Researcher: The target is a Tyrosine-protein kinase ephrin type A/B receptor-like domain-containing protein from Neognathae, possibly just one domain of it.

Target sequence: MVCPAGYYCLPGTKAGNEYPCPVGTYSNRTGLRNPRECLPCPGGTFCASAGLVSPSGPCLPGYYCTLKARVPNPANDATGGLCPAGHYCPAGSNEPQPCPSGMFLPQSGMAYHNACLPCPGGKFCQGEGLMSVSGV

Starting minibinder: NRLIRRLKRIINILENIHNRLARIKIRLEELAKSSKRPKKYLRRIRKIKKIMWIIGMTVWRLEKIVKKLEAA

Predicted structure:
Amino acid sequence: MVCPAGYYCLPGTKAGNEYPCPVGTYSNRTGLRNPRECLPCPGGTFCASAGLVSPSGPCLPGYYCTLKARVPNPANDATGGLCPAGHYCPAGSNEPQPCPSGMFLPQSGMAYHNACLPCPGGKFCQGEGLMSVSGV
Amino acid sequence: NRLIRRLKRIINILENIHNRLARIKIRLEELAKSSKRPKKYLRRIRKIKKIMWIIGMTVWRLEKIVKKLEAA
């Protein structure tokens, strides 16, 4: 009578499906005894349902998910957010990736490196993660 | 490896399409904010978001395949 994956079993549990791992968590192991043994949904993924044995999927392109994300497109909260300007976030990102030095990116919500714009002639872009040029 | 190079080329094409769609979406969002009748812009934004999601998932899956092939 081992507690099933995706669930935990407190003392006195009558059915294996009584206590699902909550949204934002999952369990790929059996025999869990309390909700703290449920694994947090890892960065770059989301866990949209209770009772999950694995994450629901990767976070959407243009977003990042840090930990315990419940949706693929977090609303700039503790679990993630929209990819900020100066950065890009492919699907499955746990953190924004900065556009490299010499480039900038004024838009938020961009997914891929090739969205980064080269610094125009007569100006310079010093440092990573720039949303605008540094100077003239 | 010819297969890895082909997959990386497909990934690059899809990423370029996704970036172009993202910029179109941003322009439509600006139009919807300033429009007295935003409904048609909002409908197009929803369609573009669905296409971008499909492309993003495809890129993500292809990148996993490339990583697996490079580790072999």
């Amino acid at each position: 009578m081992v507690c099933p994956a995706g669930y935990y079993c407190l003392p006195g549990t009558k059915a294996g499906n009584e206590y699902p791992c909550p949204v934002g968590t999952y369990s790929n192991r059996t025999g869990l005894r309390n909700p703290r043994e449920c694994l947090p949904c890892p960065g770059g993924t989301f866990c949209a349902s209770a009772g999950l044995v694995s994450p629901s999927g990767p976070c959407l392109p243009g977003y990042y998910c840090t930990l315990k994300a419940r949706v693929p497109n977090p609303a700039n909260d503790a679990t993630g957010g929209l990819c900020p300007a100066g950065h890009y976030c492919p699907a499955g990102s746990n953190e924004p990736q900065p556009c490299p030095s010499g480039m900038f990116l004024p838009q938020s919500g961009m997914a891929y490196h090739n969205a980064c714009l080269p610094c125009p002639g007569g100006k310079f872009c010093q440092g990573e993660g720039l949303m605008s040029v540094s100077g003239v | 490896n010819r297969l890895i190079r082909r997959l990386k080329r497909i990934i690059n094409i899809l990423e370029n399409i996704h970036n172009r769609l993202a910029r179109i979406k941003i322009r439509l969002e600006e139009l919807a904010k300033s429009s007295k009748r935003p409904k048609k812009y909002l409908r197009r934004i929803r369609k573009i978001k669905k296409i971008m999601w499909i492309i993003g998932m495809t890129v993500w899956r292809l990148e996993k395949i490339v990583k697996k092939l490079e580790a072999a």

Where do they meet?

Modeller: All structures and outcomes here are computed predictions, with no experimental measurements behind them. The binder lays two helices across a site made mostly of loops. On its first helix, E15 and H18 touch target Y112, N16 and N19 hydrogen-bond to target N114, and A22, R23 and I26 cover the area around target Q107 and M110. On its second helix, W53, M57 and W60 cover target P58, L60 and A91, while V59 meets target Y112.

Researcher: Each round alters the best design so far, the parent sequence. What does R23Y+E63R do?

Modeller: It is favored by the calculation and becomes the parent sequence. Binder R23 hydrogen-bonds to target Q107 and the backbone of target A115. Tyrosine gives up those bonds and lies against target Q107 and M110, which may suit a broad ring. Binder position 63 has no lasting contact either way, but neither change is tested alone.

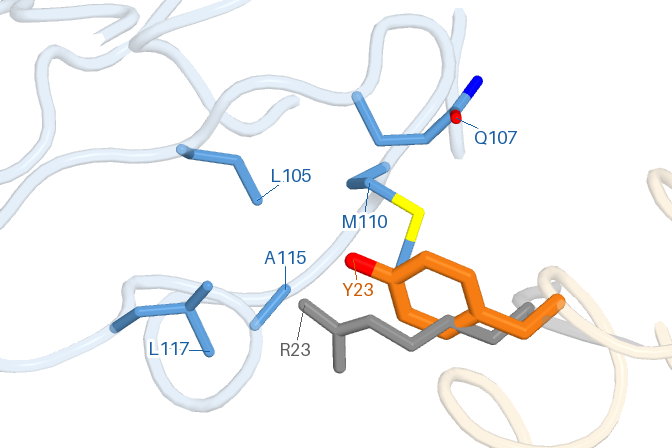
R23Y near target Q107, M110 and A115, with the old side chain gray, the new one orange and target residues blue. The close-ups each come from a single predicted structure, whose polar contacts are dashed; the discussion ignores those that don't recur across predictions.

Researcher: What about H18N+V59F?

Modeller: The calculation strongly disfavors it. In the parent sequence, H18 rests against target P61 and Y112, and V59 also touches that tyrosine. The variant cannot be placed reliably, so disturbed packing around target Y112 is only an inference.

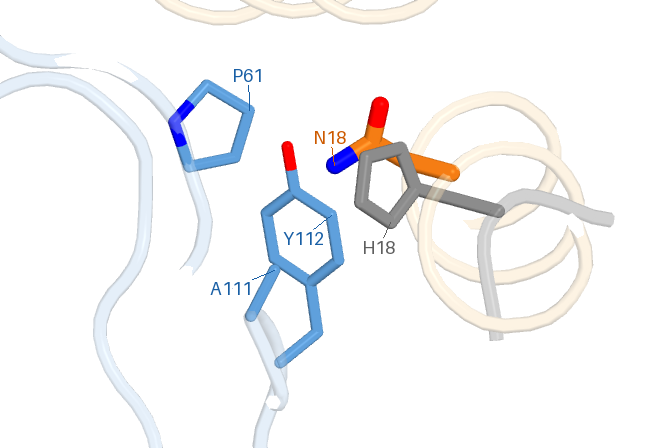
H18N beside target P61, A111 and Y112.

Researcher: And E15R+N19G+V59Y?

Modeller: This is strongly disfavored too, with no dependable binding arrangement predicted. It reverses a charge and adds bulk beside target Y112, while glycine removes the side chain bonding to target N114 and may loosen the helix. Any of these could contribute.

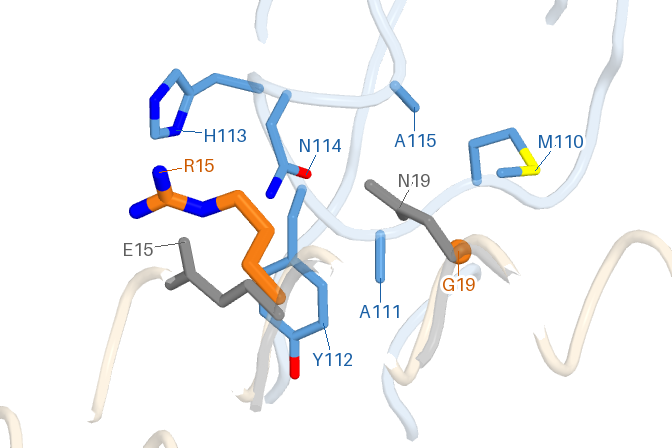
N19G and E15R, overlaid on the earlier design's pose, near target M110, Y112 and N114.

Researcher: How does N12D+N19T+A22N fare?

Modeller: The calculation strongly favors it, and all three changes enter the parent sequence. Binder T19 keeps the hydrogen bond to target N114 and the contact with A115, but leaves target M110. Binder N22 touches that methionine, as alanine does, and adds a hydrogen bond to the backbone of target G109, plausibly anchoring the loop. Binder position 12 goes from grazing target N114 to having no persistent contact.

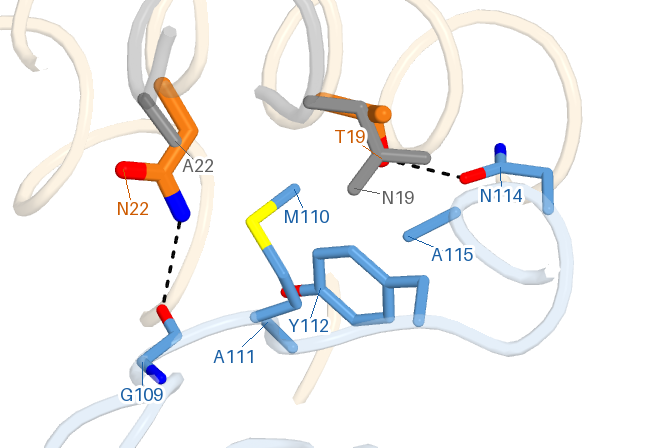
N19T and A22N with target G109, M110, N114 and A115.

Researcher: What happens with Y23F+K47R?

Modeller: It is neither favored nor disfavored, so the parent sequence stays. Binder F23 retains target Q107 and M110 and reaches A115, while binder T19 gains packing against target N114. Binder position 47 is outside the interface. The tyrosine hydroxyl appears dispensable.

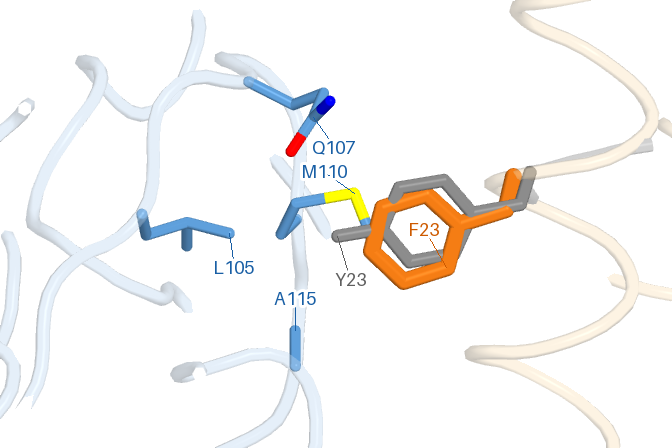
Y23F among target L105, Q107, M110 and A115.

Researcher: And T19N+N22A+W60F?

Modeller: That combination is disfavored. Binder N19 regains target M110, but alanine at 22 loses the bond to target G109. Binder F60 keeps tryptophan's contacts with target P58 and A91 and adds G92, so touching more residues need not mean a better design.

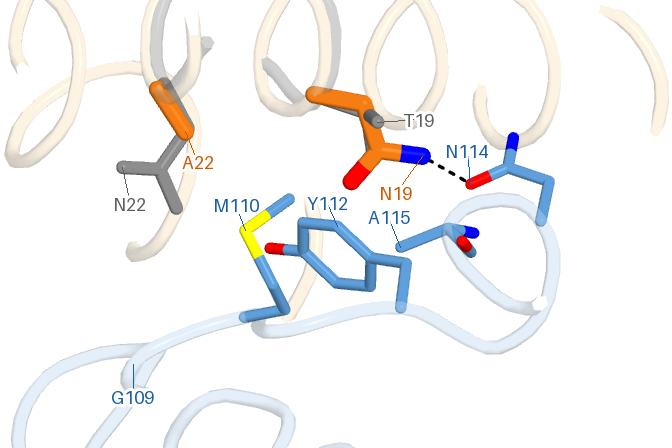
T19N and N22A near target G109, M110 and N114.

Researcher: What does E15M+V59G give?

Modeller: A design the calculation strongly disfavors. Binder M15 still touches target Y112, but the backbone hydrogen bond that E15 makes to target N114 in the parent sequence is gone. Glycine at 59 loses target Y112, and binder Y23 loses target Q107. Losses this scattered suggest that the binder sits differently.

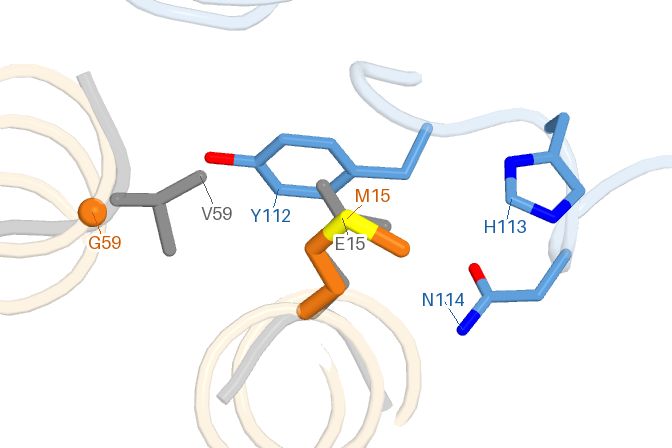
E15M and V59G beside target Y112, H113 and N114.

Researcher: How about T19N+N22A+K50I?

Modeller: The calculation disfavors it. Again binder N19 recovers target M110 and the bond to target G109 disappears, while binder position 50 has no stable contact before or after. Two rounds now share these reversions and this outcome, suggesting that the binder's T19 and N22 pair matters, without separating the two.

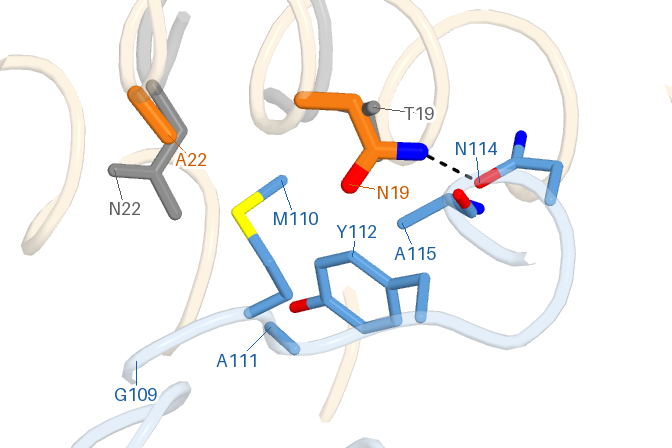
T19N and N22A with target G109, M110, N114 and A115.

Researcher: And N22V+I26S+G56V?

Modeller: It is strongly disfavored, and its placement is uncertain. Binder G56 lies just within reach of target P61, A91 and Y112, so valine may not fit. Valine at 22 also cannot form a side-chain hydrogen bond, and serine at 26 offers target Q107 less surface.

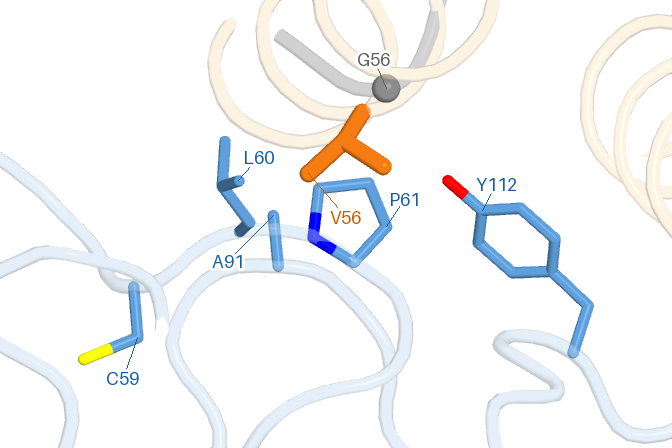
G56V, overlaid on the earlier design's pose, near target P61, A91 and Y112.

Researcher: What comes of E15Y+H18Y?

Modeller: The calculation heavily disfavors the pair and yields no trustworthy complex. Both original binder residues lean on target Y112, so two larger rings might crowd it.

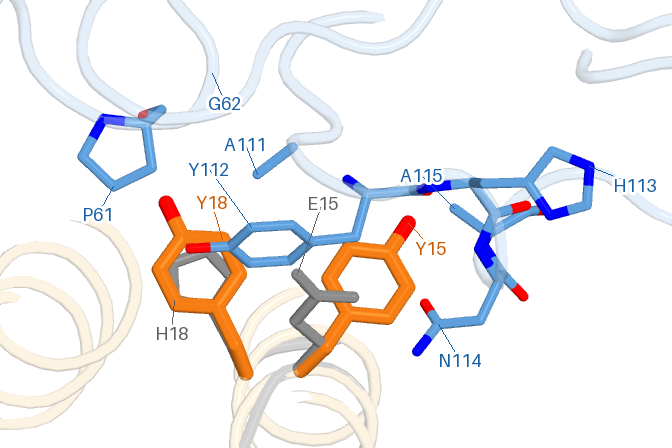
E15Y and H18Y, overlaid on the earlier design's pose, around target P61, Y112 and N114.

Researcher: What about N16K+N22W?

Modeller: This round is strongly disfavored. Binder K16 touches target N114 but loses asparagine's hydrogen bond to it. Binder W22 still bonds to the target G109 backbone and touches M110, adding Q107. The lost bond or the extra bulk could be responsible; keeping the bond to target G109 is evidently not enough.

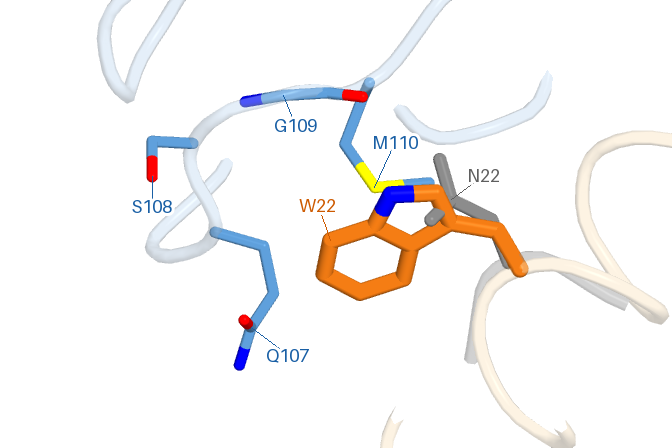
N22W beside target Q107, G109 and M110.

Researcher: And Y23F+P38R?

Modeller: The calculation has no real preference, and neither change is kept. Binder F23 covers target Q107 and M110 as tyrosine does, and binder T19 again gains packing on target N114. Neither residue at binder position 38 engages the target.

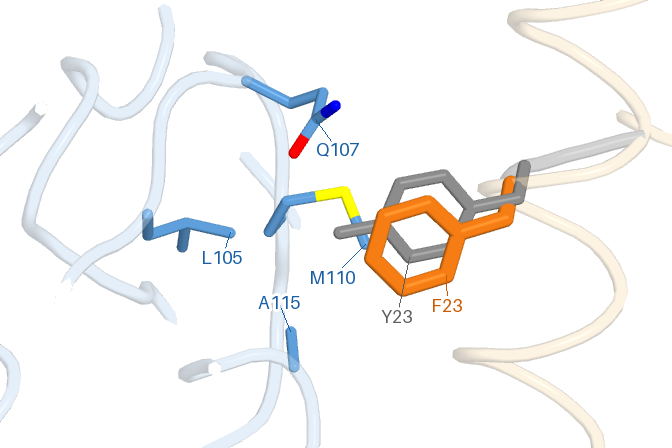
Y23F near target Q107 and M110.

Researcher: How does N22E+I26M+W60S do?

Modeller: It is disfavored by a wide margin. Binder E22 keeps target M110 but loses the bond to G109, and binder M26 still meets target Q107. Serine at binder position 60 loses target P58 and only brushes A91, probably leaving that nonpolar patch poorly covered.

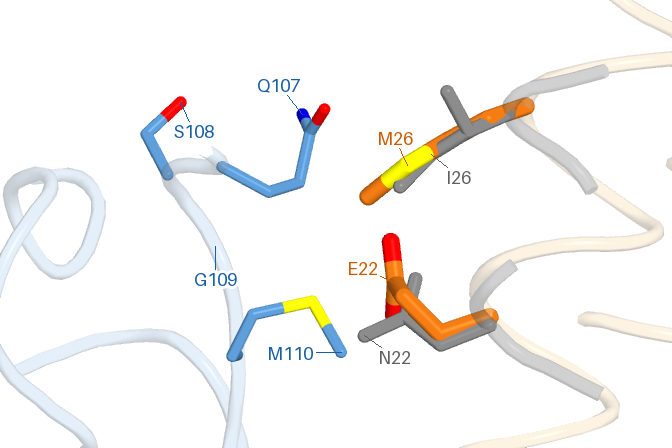
N22E and I26M alongside target Q107, G109 and M110.

Researcher: What does Y23F+R37D do?

Modeller: It comes out about level with the parent sequence, which stays. Binder F23 adds target A115 to tyrosine's contacts, binder T19 adds packing on target N114, and binder loop position 37 remains uninvolved. Either ring seems to serve at 23.

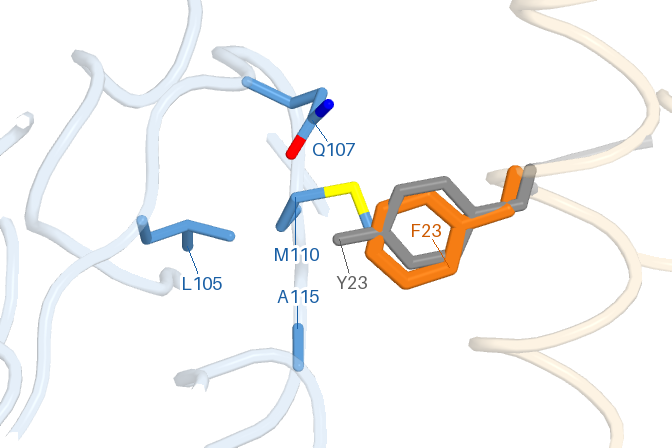
Y23F with target Q107, M110 and A115.

Researcher: And I26M+R46K+M57I?

Modeller: The calculation is essentially indifferent, so nothing carries forward. Binder M26 keeps target Q107 and adds M110, binder I57 preserves the contact with target P58, and binder position 46 holds no contact. Positions 26 and 57 seem to tolerate similarly sized hydrophobic side chains.

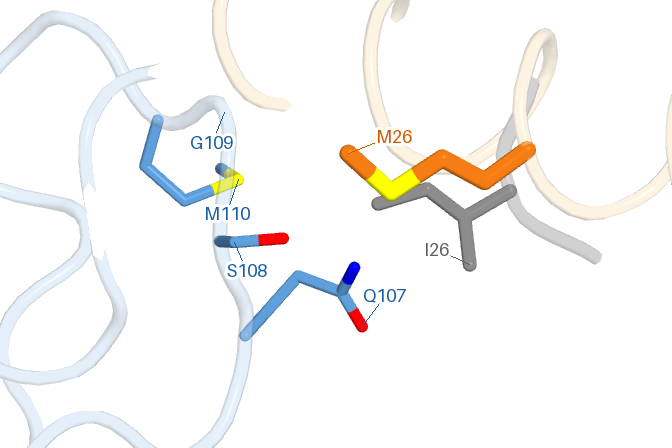
I26M near target Q107 and M110.

Researcher: What happens with N16S+N22W+V59W?

Modeller: It is sharply disfavored, with no reliable structure to interpret. Serine may be too short to bond to target N114 as binder N16 does, and the tryptophans may crowd the target around G109 and Y112.

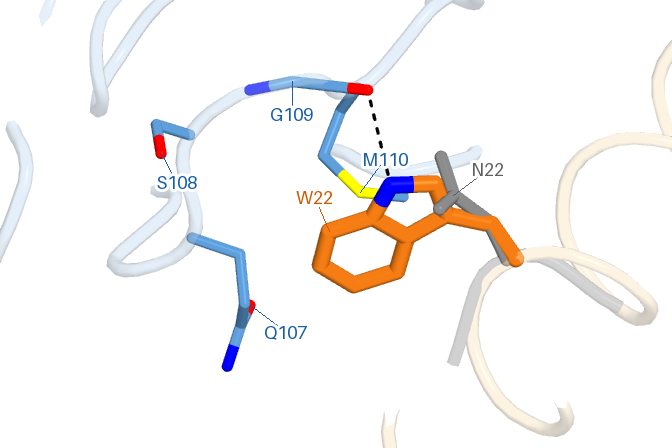
N22W with target Q107, S108, G109 and M110.

Researcher: How about T19I+N22L+I26V?

Modeller: The calculation disfavors this set. Binder I19 touches target M110, N114 and A115, and binder L22 touches target G109 and M110, but both positions lose their hydrogen bonds. The shorter binder V26 hardly reaches target Q107. Nonpolar packing seems a poor substitute for those bonds, though the shortening may contribute.

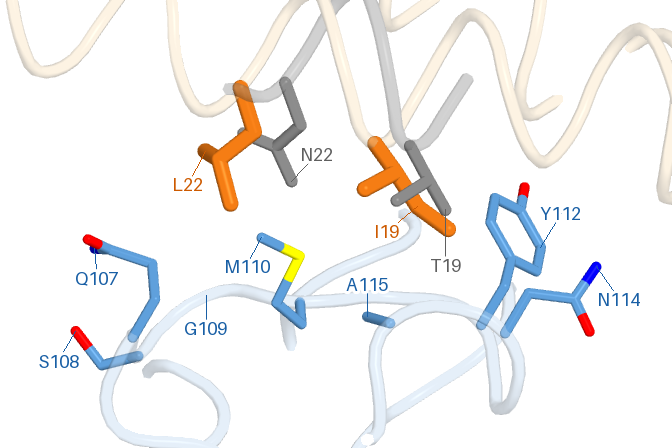
T19I and N22L near target G109, M110, N114 and A115.

Researcher: And P38R+K68R?

Modeller: Neither favored nor disfavored, it leaves the parent sequence in place. Both binder positions lack sustained target contact before and after, which fits that result.

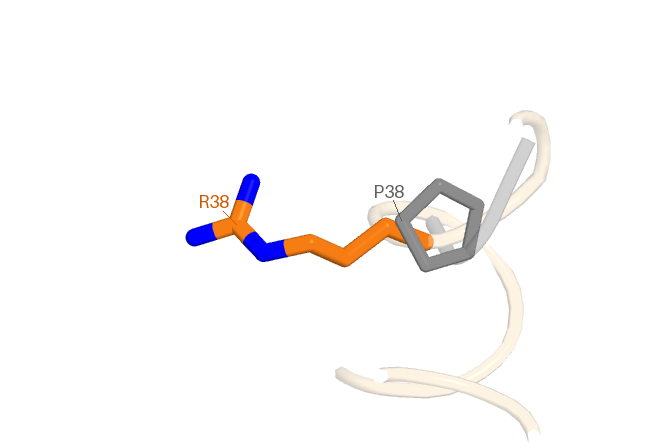
P38R, with no target residue near enough to draw.

Researcher: What does T19F+Y23K+I26M give?

Modeller: The calculation strongly disfavors it and cannot settle on a placement. Phenylalanine cannot reproduce binder T19's hydrogen bond to target N114, and lysine removes the ring lying on target Q107 and M110. Binder M26 is tolerated in another combination, so the other two changes are likelier causes.

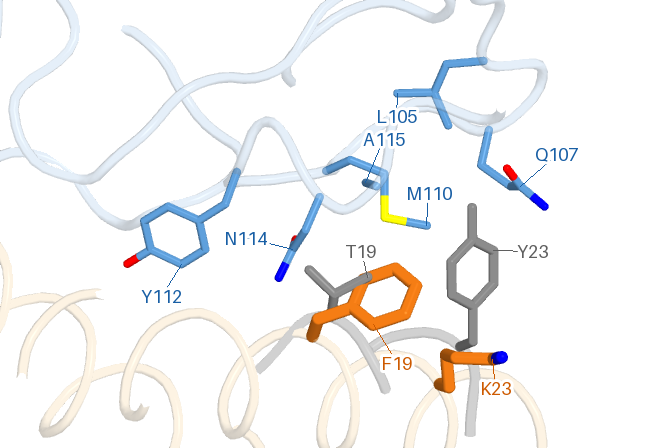
T19F and Y23K among target Q107, M110, N114 and A115.

Researcher: Which design is best overall?

Modeller: The one carrying N12D+N19T+A22N+Y at position 23 (R23Y) and E63R. It is strongly favored over the start, and its interface is predicted with confidence.

Final sequence: NRLIRRLKRIIDILENIHTRLNYIKIRLEELAKSSKRPKKYLRRIRKIKKIMWIIGMTVWRLRKIVKKLEAA

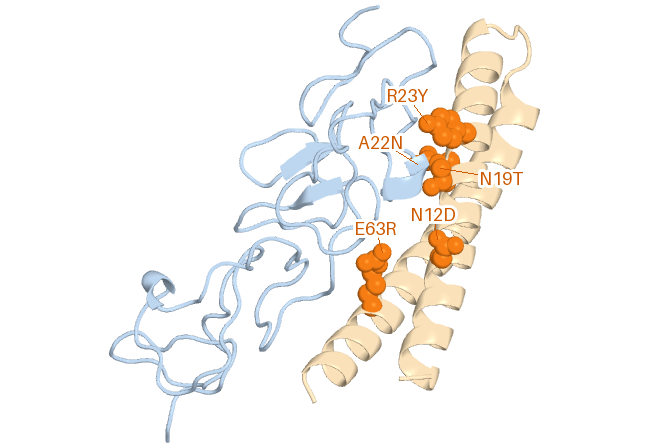
The whole final complex, with the target pale blue, the binder pale orange and side chains that differ from the start as orange spheres.

Researcher: So what does this target want from a binder?

Modeller: On the binder's first helix, the predictions favor compact polar side chains: N16 and T19 bonding to target N114, and N22 bonding to the backbone of target G109. Beside them, they favor tyrosine or phenylalanine at 23 over target Q107 and M110, with isoleucine or methionine at 26.

On the second helix, the favored designs cover target P58, L60 and A91 with binder W53, methionine or isoleucine at 57, and W60, although W53 is never varied. Around target Y112, they retain binder E15, H18, G56 and V59.

The predictions argue against aromatic residues or glycine at binder position 59, nonpolar or bulky replacements at 19 and 22, and serine at 60. Because these changes all arrive with others, each warning is an inference. Changes confined to positions away from the interface appear to matter little.